Student: The target is the [ribosomal protein bS18]-alanine N-acetyltransferase from Mycoplasmatota, or possibly one domain of it, and the binder is a 74-residue minibinder.

Target: MKPIIRFMSVDDIPKIVAEDRRILGQTLGEKTLRTELADNPFTEYYVLEDKVTKAFYGHVSVWIDTPLAQIINIYIVPEQQRAGLGTFLIEFVLTLLKSRGCNTLTLEVRPTNAAAIAFYQKFGFTKMTVRKQYYEDGEDADLMLLNF

Starting binder: MRERIEEVLERLRRLDEEGTNSPYLYRFVTRYAPFIVEAPREDRRRIARVIERAFERRGGLPPEIRELLERLER

Here is the predicted structure of the unmutated complex.
């Protein structure tokens, strides 16, 4: 396993949409992702893959409005979890955001996703508030904050 | 300032037309809320109508968004 992070390209979109639906139950969709990659200077989209096999391991996207940043989506595919890839991806994001002059990062997570919450707390994220009826299925989101 | 209002409105309309998900719209709207609430009344009302339509197409208005719309339409 030789993990590498690179910019997402338009060629990734069909895979991203499929995996978003499988893993998150939702996606920005093909049209929005195309527009985001072409026209949004504030959002950066990255793919985590194997350098040799090009196997897809996950992706992350961040909105950057220095000194603030927000994670839009982040996951490691279930097949590759517990291999340290989540830590690798978060450490990449924090290094990136520091280089951009950011000091604050937020994300939303389903309150029922105890594993993800515990993972984020390990990096120092704390619950800031609840966003009621945030998800399309009516579930609330915990808004988590990291100062760095 | 007026240029950013038109940019926000254009982006919001595009997101709605593209069929993007409610969480992304929620983040977009709340990110720009401090800027939108200080816009001229006509602009606030234009943006509020687009926000309302976009969320109604996606299952309704989360409480925070509903409260924002009420402020924008006054």
């Amino acid at each position: 396993m030789k993990p590498i992070i690179r910019f997402m390209s338009v060629d990734d979109i069909p895979k991203i949409v499929a995996e978003d639906r499988r893993i998150l139950g939702q996606t920005l969709g093909e049209k929005t992702l195309r527009t985001e990659l072409a026209d949004n200077p504030f959002t950066e989209y990255y793919v985590l893959e194997d350098k040799v096999t090009k196997a897809f391991y996950g992706h992350v996207s961040v909105w950057i409005d220095t000194p603030l940043a927000q994670i839009i989506n982040i996951y490691i595919v279930p097949e590759q979890q517990r291999a340290g890839l989540g830590t690798f991806l978060i450490e990449f994001v924090l290094t990136l955001l520091k280089s951009r002059g950011c000091n604050t990062l937020t994300l939303e997570v389903r309150p029922t996703n105890a594993a993800a919450i515990a993972f984020y707390q390990k990096f120092g994220f704390t619950k800031m508030t609840v966003r009621k009826q945030y998800y399309e299925d009516g579930e609330d989101a915990d808004l988590m904050l990291l100062n760095f | 300032m007026r240029e950013r209002i038109e940019e926000v409105l254009e982006r919001l309309r595009r997101l709605d037309e593209e069929g993007t998900n409610s969480p992304y719209l929620y983040r977009f709207v709340t990110r720009y809320a401090p800027f939108i609430v200080e816009a001229p009344r006509e602009d606030r009302r234009r943006i509020a109508r687009v926000i309302e339509r976009a969320f109604e197409r996606r299952g309704g208005l989360p409480p925070e968004i509903r409260e924002l719309l009420e402020r924008l339409e006054r």

What is the site like?

Tutor: It spans a target helix carrying Thr32, Thr35 and Glu36, strands bearing Trp63, Ile72 and Glu108, and loops including Lys132 to Glu136. Every structure and outcome here is computed, not measured. Each step is compared with the parent, the best design so far.

Student: Would Pro23His strengthen the binder's grip on the target?

Tutor: No, the predicted grip is far weaker. Pro23, in the binder's second helix, rests against target Tyr134 and Tyr135. Histidine hydrogen-bonds to target Gln26 but gives up Tyr135, suggesting that the compact proline ring fits this loop better.

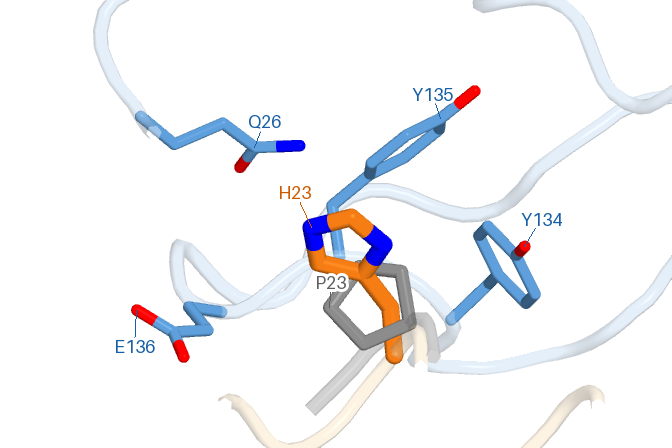
Pro23His beside target Gln26, Tyr134 and Tyr135, with the old side chain gray, the new one orange and target residues blue. Only one of the repeated predictions is pictured each time, with dashes for its possible hydrogen bonds; the description keeps to bonds found in a majority of the models.

Student: Does Glu18Gln make the association less stable?

Tutor: No, predicted stability is about the same. Glu18, in the binder's first helix, touches target Lys31 and hydrogen-bonds to Thr32 and Thr35. Glutamine preserves those bonds, so the negative charge appears dispensable. The parent stays.

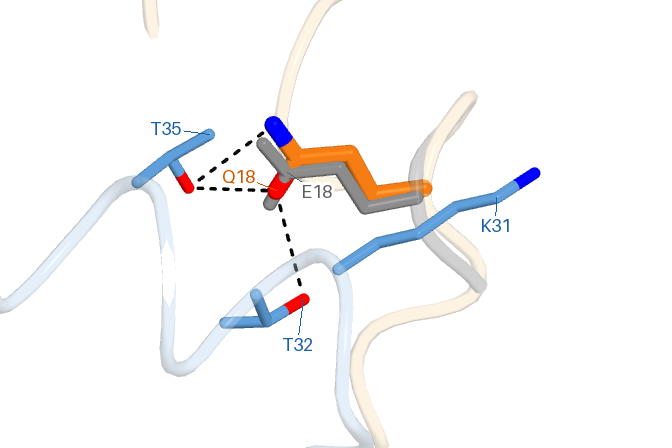
Glu18Gln with target Lys31, Thr32 and Thr35.

Student: Is Glu18Arg an improvement?

Tutor: No, it is a large predicted regression. Arginine still bonds to target Thr35 but loses Thr32 and Lys31. A long, positive side chain probably sits poorly beside that lysine.

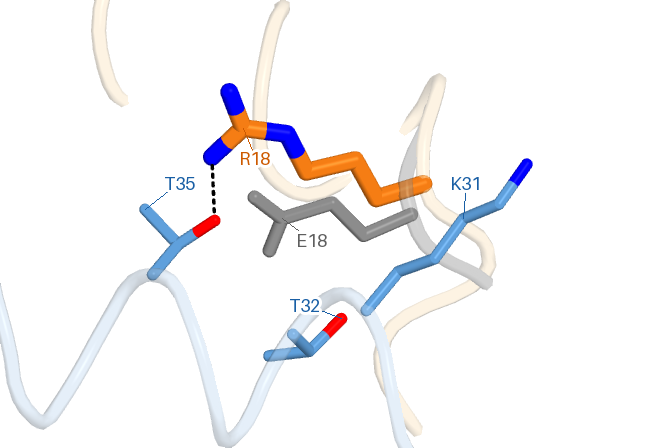
Glu18Arg with target Lys31, Thr32 and Thr35.

Student: Does Arg31Met make this a weaker binder?

Tutor: Yes, it is predicted to be weaker. Arg31, in the binder's second helix, lies against target Trp63. Methionine keeps that contact and adds Gln70 and Ile72, while binder Thr20 loses its packing against target Thr32. The contacts do not clearly explain the decline.

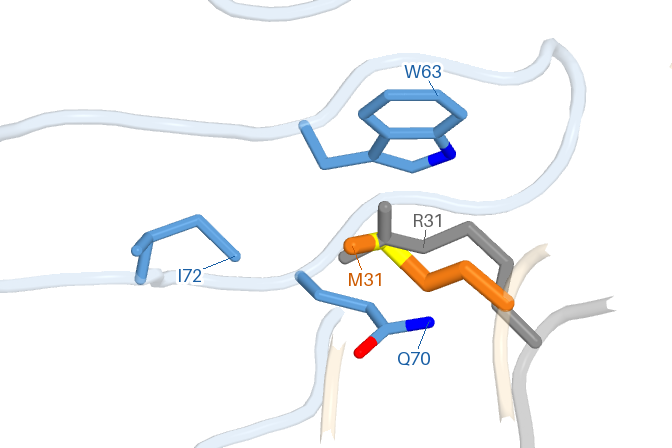
Arg31Met with target Trp63, Gln70 and Ile72.

Student: Is Arg31Thr likely to harm binding?

Tutor: No, it is predicted to be neutral. Threonine also touches target Trp63 and hydrogen-bonds to Gln70. Taken with methionine, this suggests the position prefers polarity but needs neither length nor charge. The parent keeps Arg31.

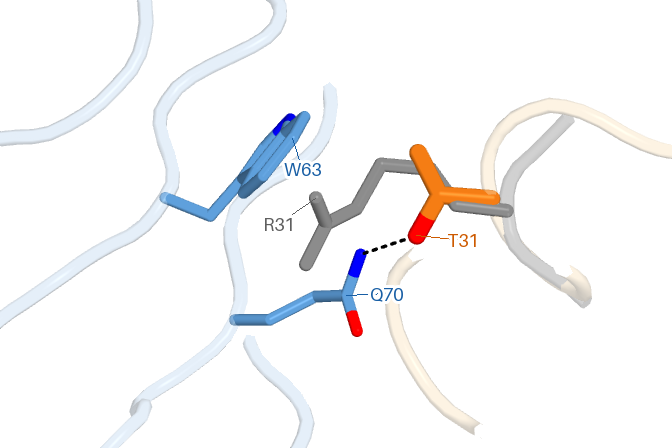
Arg31Thr with target Trp63 and Gln70.

Student: Would Tyr24Trp tighten the grip?

Tutor: No, the modelled grip loosens greatly. Tyr24, in the binder's second helix, nestles against target Leu28 and Ile72 and hydrogen-bonds to Glu36. Tryptophan keeps the nonpolar contacts without that bond, and binder Glu18 and Asn21 lose bonds to target Thr35 and Thr27. The larger ring may be displacing neighboring parts of the interface.

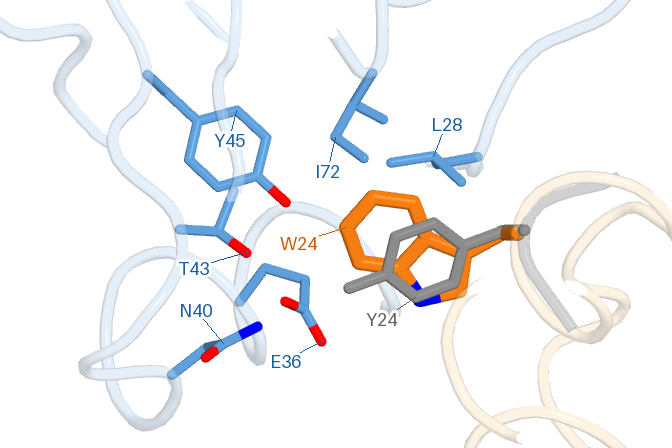
Tyr24Trp with target Leu28, Glu36 and Ile72.

Student: Does Pro63Glu destabilize the association?

Tutor: Yes, the computed association is much less stable. Pro63, in the binder's fourth helix, meets target Lys132 and Gln133. Glutamate stays against Lys132 and makes a backbone hydrogen bond with it, but loses Gln133. Proline's shape and rigidity may matter more than that bond.

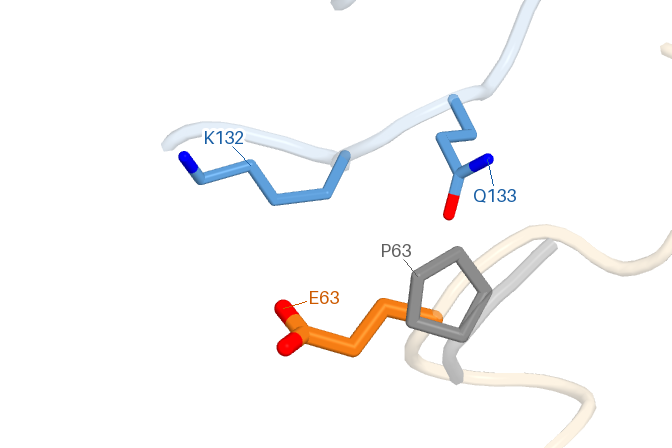
Pro63Glu with target Lys132 and Gln133.

Student: Does Ser22Arg improve binding?

Tutor: Yes, it is a predicted improvement. Ser22, early in the binder's second helix, touches target Glu136 and hydrogen-bonds to it through the backbone. Arginine retains both interactions and reaches the backbone of Gln133, while binder Pro23 gains contact with Glu136. That reach, plus a positive charge near glutamate, plausibly secures the loop. This becomes the parent.

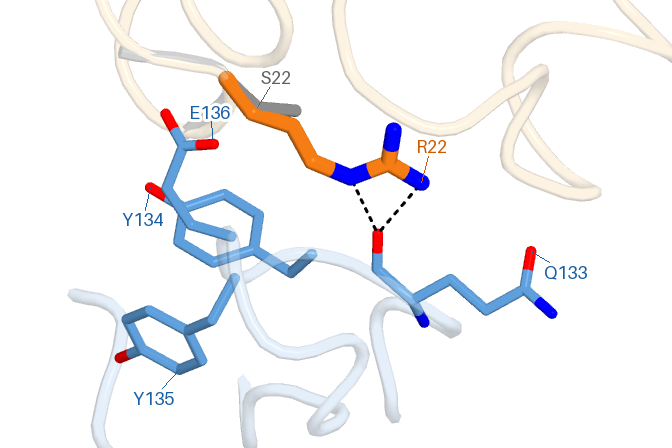
Ser22Arg with target Gln133, Tyr134, Tyr135 and Glu136.

Student: Does Arg11Tyr give a weaker binder?

Tutor: Yes, predicted binding is weaker. Arg11, in the binder's first helix, forms a salt bridge with target Glu36 in the starting design, but in this parent only grazes Phe42. Tyrosine contacts Thr35 and bonds to Glu36, yet binder Thr20 and Thr30 lose hydrogen bonds to target Thr32 and Arg131. Those losses, or removing a positive charge near an acidic patch, may be responsible.

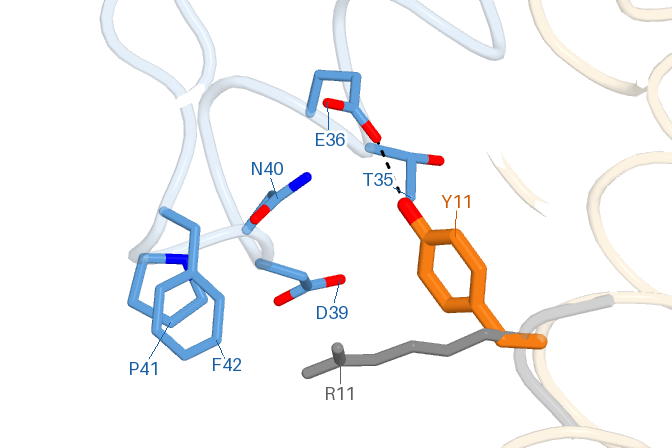
Arg11Tyr with target Thr35, Glu36, Asp39 and Phe42.

Student: Is Tyr26Ile likely to be harmful?

Tutor: No, it looks neutral in the predictions. Tyr26, in the binder's second helix, leans on target Arg131 and Tyr134. Isoleucine reaches only Tyr134, which suggests that nonpolar contact there is enough. Tyr26 stays.

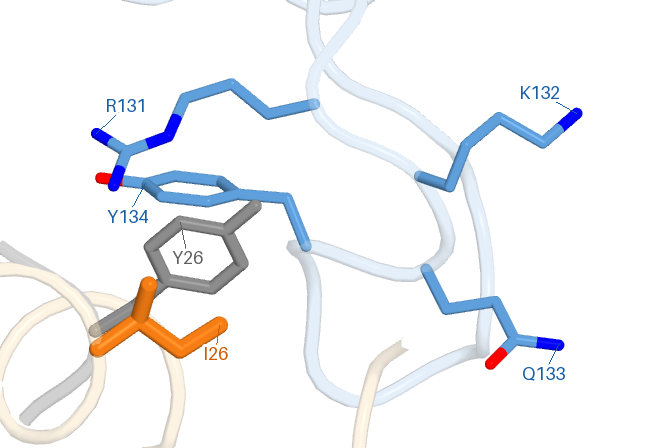
Tyr26Ile with target Arg131 and Tyr134.

Student: Would Glu64Phe strengthen the grip?

Tutor: No, predicted binding stays roughly where it is. Glu64, in the binder's fourth helix, forms a salt bridge with target Arg131, whereas phenylalanine finds no lasting partner. Binder Arg14 gains a bridge to target Asp39, so either the original bridge contributes little or shifts elsewhere compensate. The parent is unchanged.

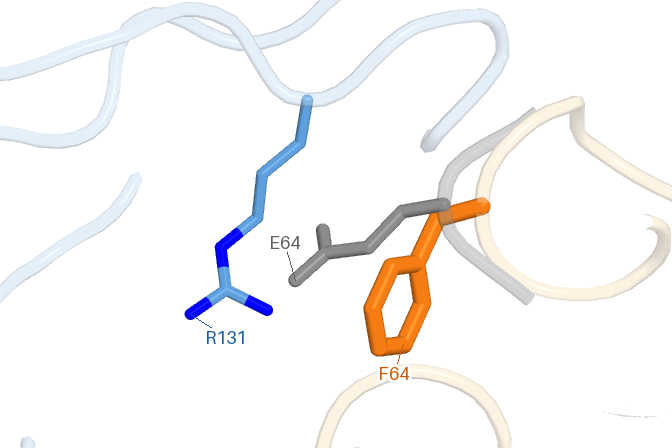
Glu64Phe with target Arg131.

Student: Does Arg27Leu make the association less stable?

Tutor: No, it is predicted to become more stable. Arg27, in the binder's second helix, touches target Ile72, forms a salt bridge with Glu108 and hydrogen-bonds to Tyr134. Leucine drops those polar links and settles against Gln70, Ile72 and Tyr134. Elsewhere, binder Arg14 pairs with target Asp39, and binder Thr20 bonds to the backbone of target Leu28. Burying a charge costs favorable interactions with water, so leucine may suit this partly nonpolar patch better. The new parent carries Arg22 and Leu27.

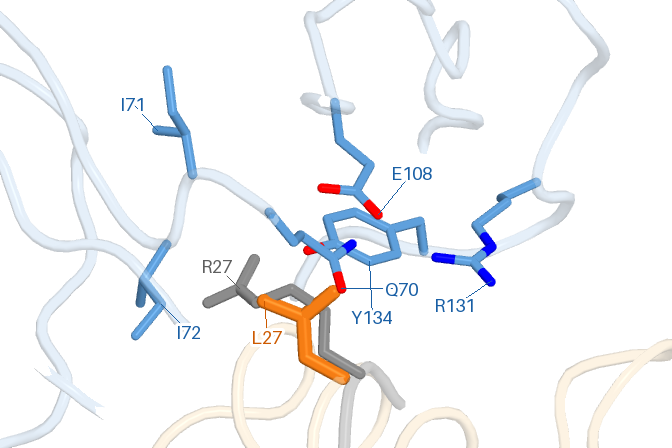
Arg27Leu with target Gln70, Ile72, Glu108 and Tyr134.

Student: Is Tyr32Arg an improvement?

Tutor: No, modelled binding is neither better nor worse. Tyr32, in the binder's second helix, lies against target Trp63, while arginine merely brushes Phe42. This aromatic contact seems expendable, though the parent keeps it.

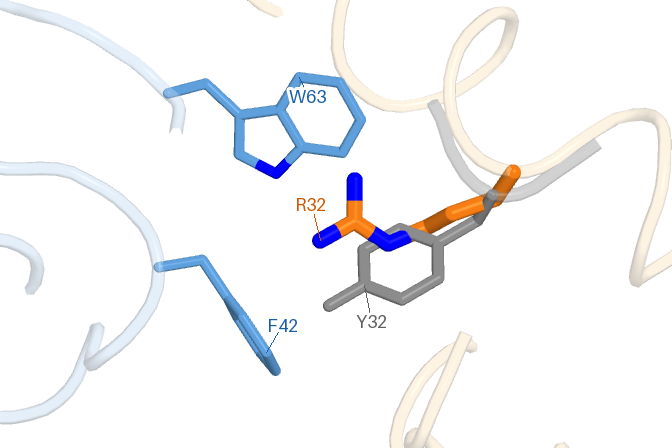
Tyr32Arg with target Phe42 and Trp63.

Student: Does Glu64Tyr weaken the binder?

Tutor: No, predicted binding is essentially unchanged, and Glu64 stays. Like phenylalanine, tyrosine gives up the bridge to target Arg131 and makes no persistent contact. That strengthens the inference that the bridge is optional.

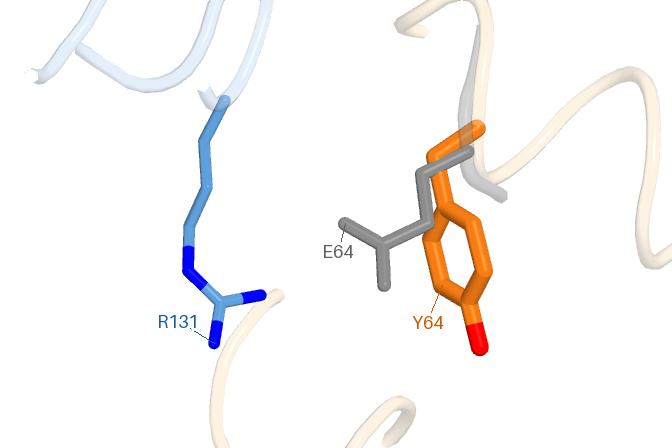
Glu64Tyr with target Arg131.

Student: Is Glu18Lys likely to hurt binding?

Tutor: Yes, it is predicted to be harmful. Lysine loses glutamate's hydrogen bonds to target Thr32 and Thr35 and only skims Lys31. Binder Thr20 also loses its bond to target Leu28. With glutamine tolerated and both positive residues disfavored, this position seems to need a side chain that engages both threonines without repelling Lys31.

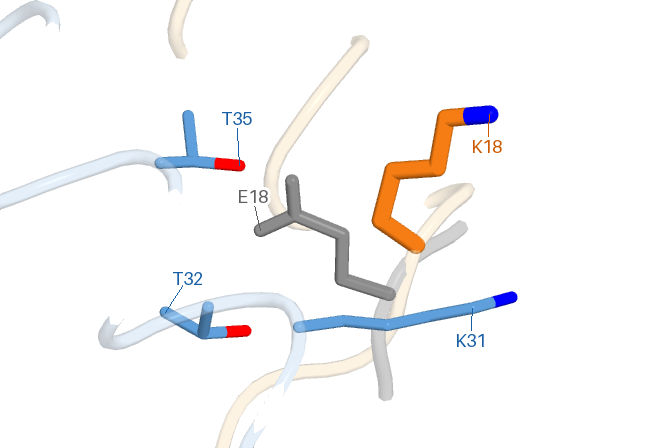
Glu18Lys with target Lys31, Thr32 and Thr35.

Student: Would Arg22Lys strengthen the grip?

Tutor: No, the computed grip is about the same. Lysine reproduces arginine's bond to the backbone of target Gln133 and its contacts with Glu136. Either long, positive hydrogen-bond donor appears to serve, and Arg22 remains.

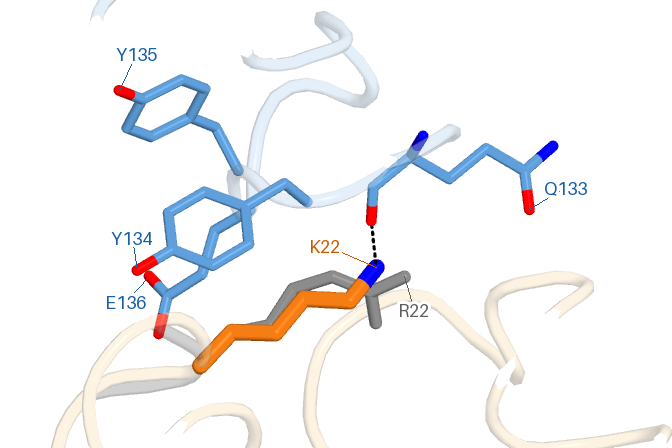
Arg22Lys with target Gln133 and Glu136.

Student: Does Tyr24Phe destabilize the association?

Tutor: No, predicted stability hardly moves. Phenylalanine loses the hydrogen bond to target Glu36 and the contact with Trp63, but still fits among Leu28, Thr32, Glu36 and Ile72. The hydroxyl thus seems optional, pointing to bulk as tryptophan's likelier problem. Tyr24 stays.

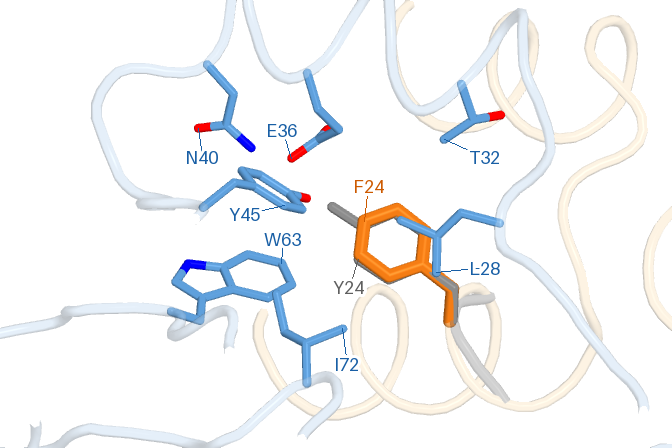
Tyr24Phe with target Leu28, Thr32, Glu36, Trp63 and Ile72.

Student: Which design is best overall?

Tutor: The one carrying Ser22Arg/Arg27Leu. It is predicted to bind far better than the starting design, and its interface is modelled with confidence.

Final binder: MRERIEEVLERLRRLDEEGTNRPYLYLFVTRYAPFIVEAPREDRRRIARVIERAFERRGGLPPEIRELLERLER

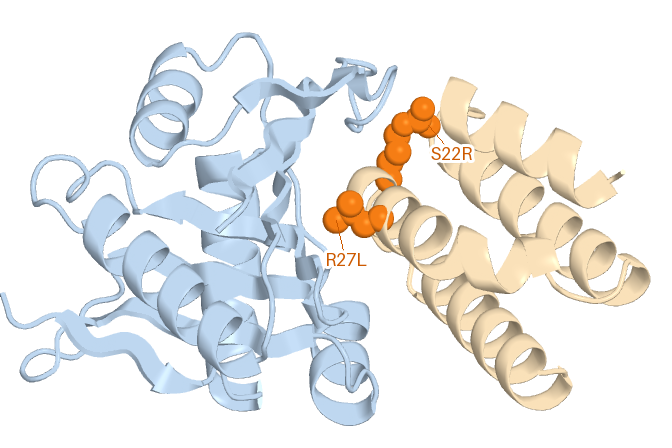
The final complex, with the target pale blue, the binder pale orange and the changed side chains, Arg22 and Leu27, as orange spheres.

Student: So what does this target want from a binder?

Tutor: The predictions favor an interface built around the binder's second helix. They prefer arginine or lysine at 22 to reach the target's Gln133 backbone, proline at 23 against Tyr134 and Tyr135, tyrosine or phenylalanine at 24 between Leu28 and Ile72, and leucine at 27 against Gln70, Ile72 and Tyr134.

On the flanks, they favor glutamate or glutamine at binder position 18 for the target's threonines, arginine at 11 near its acidic patch, a polar residue at 31 beside Trp63, and proline at 63 against Lys132 and Gln133. Binder positions 26, 32 and 64 tolerate the swaps tried.

They disfavor positive charge at 18, an oversized ring at 24, tyrosine at 11, methionine at 31, and trading Pro23 for histidine or Pro63 for glutamate. In these models, a side chain that fits its surroundings often counts for more than an added hydrogen bond or salt bridge.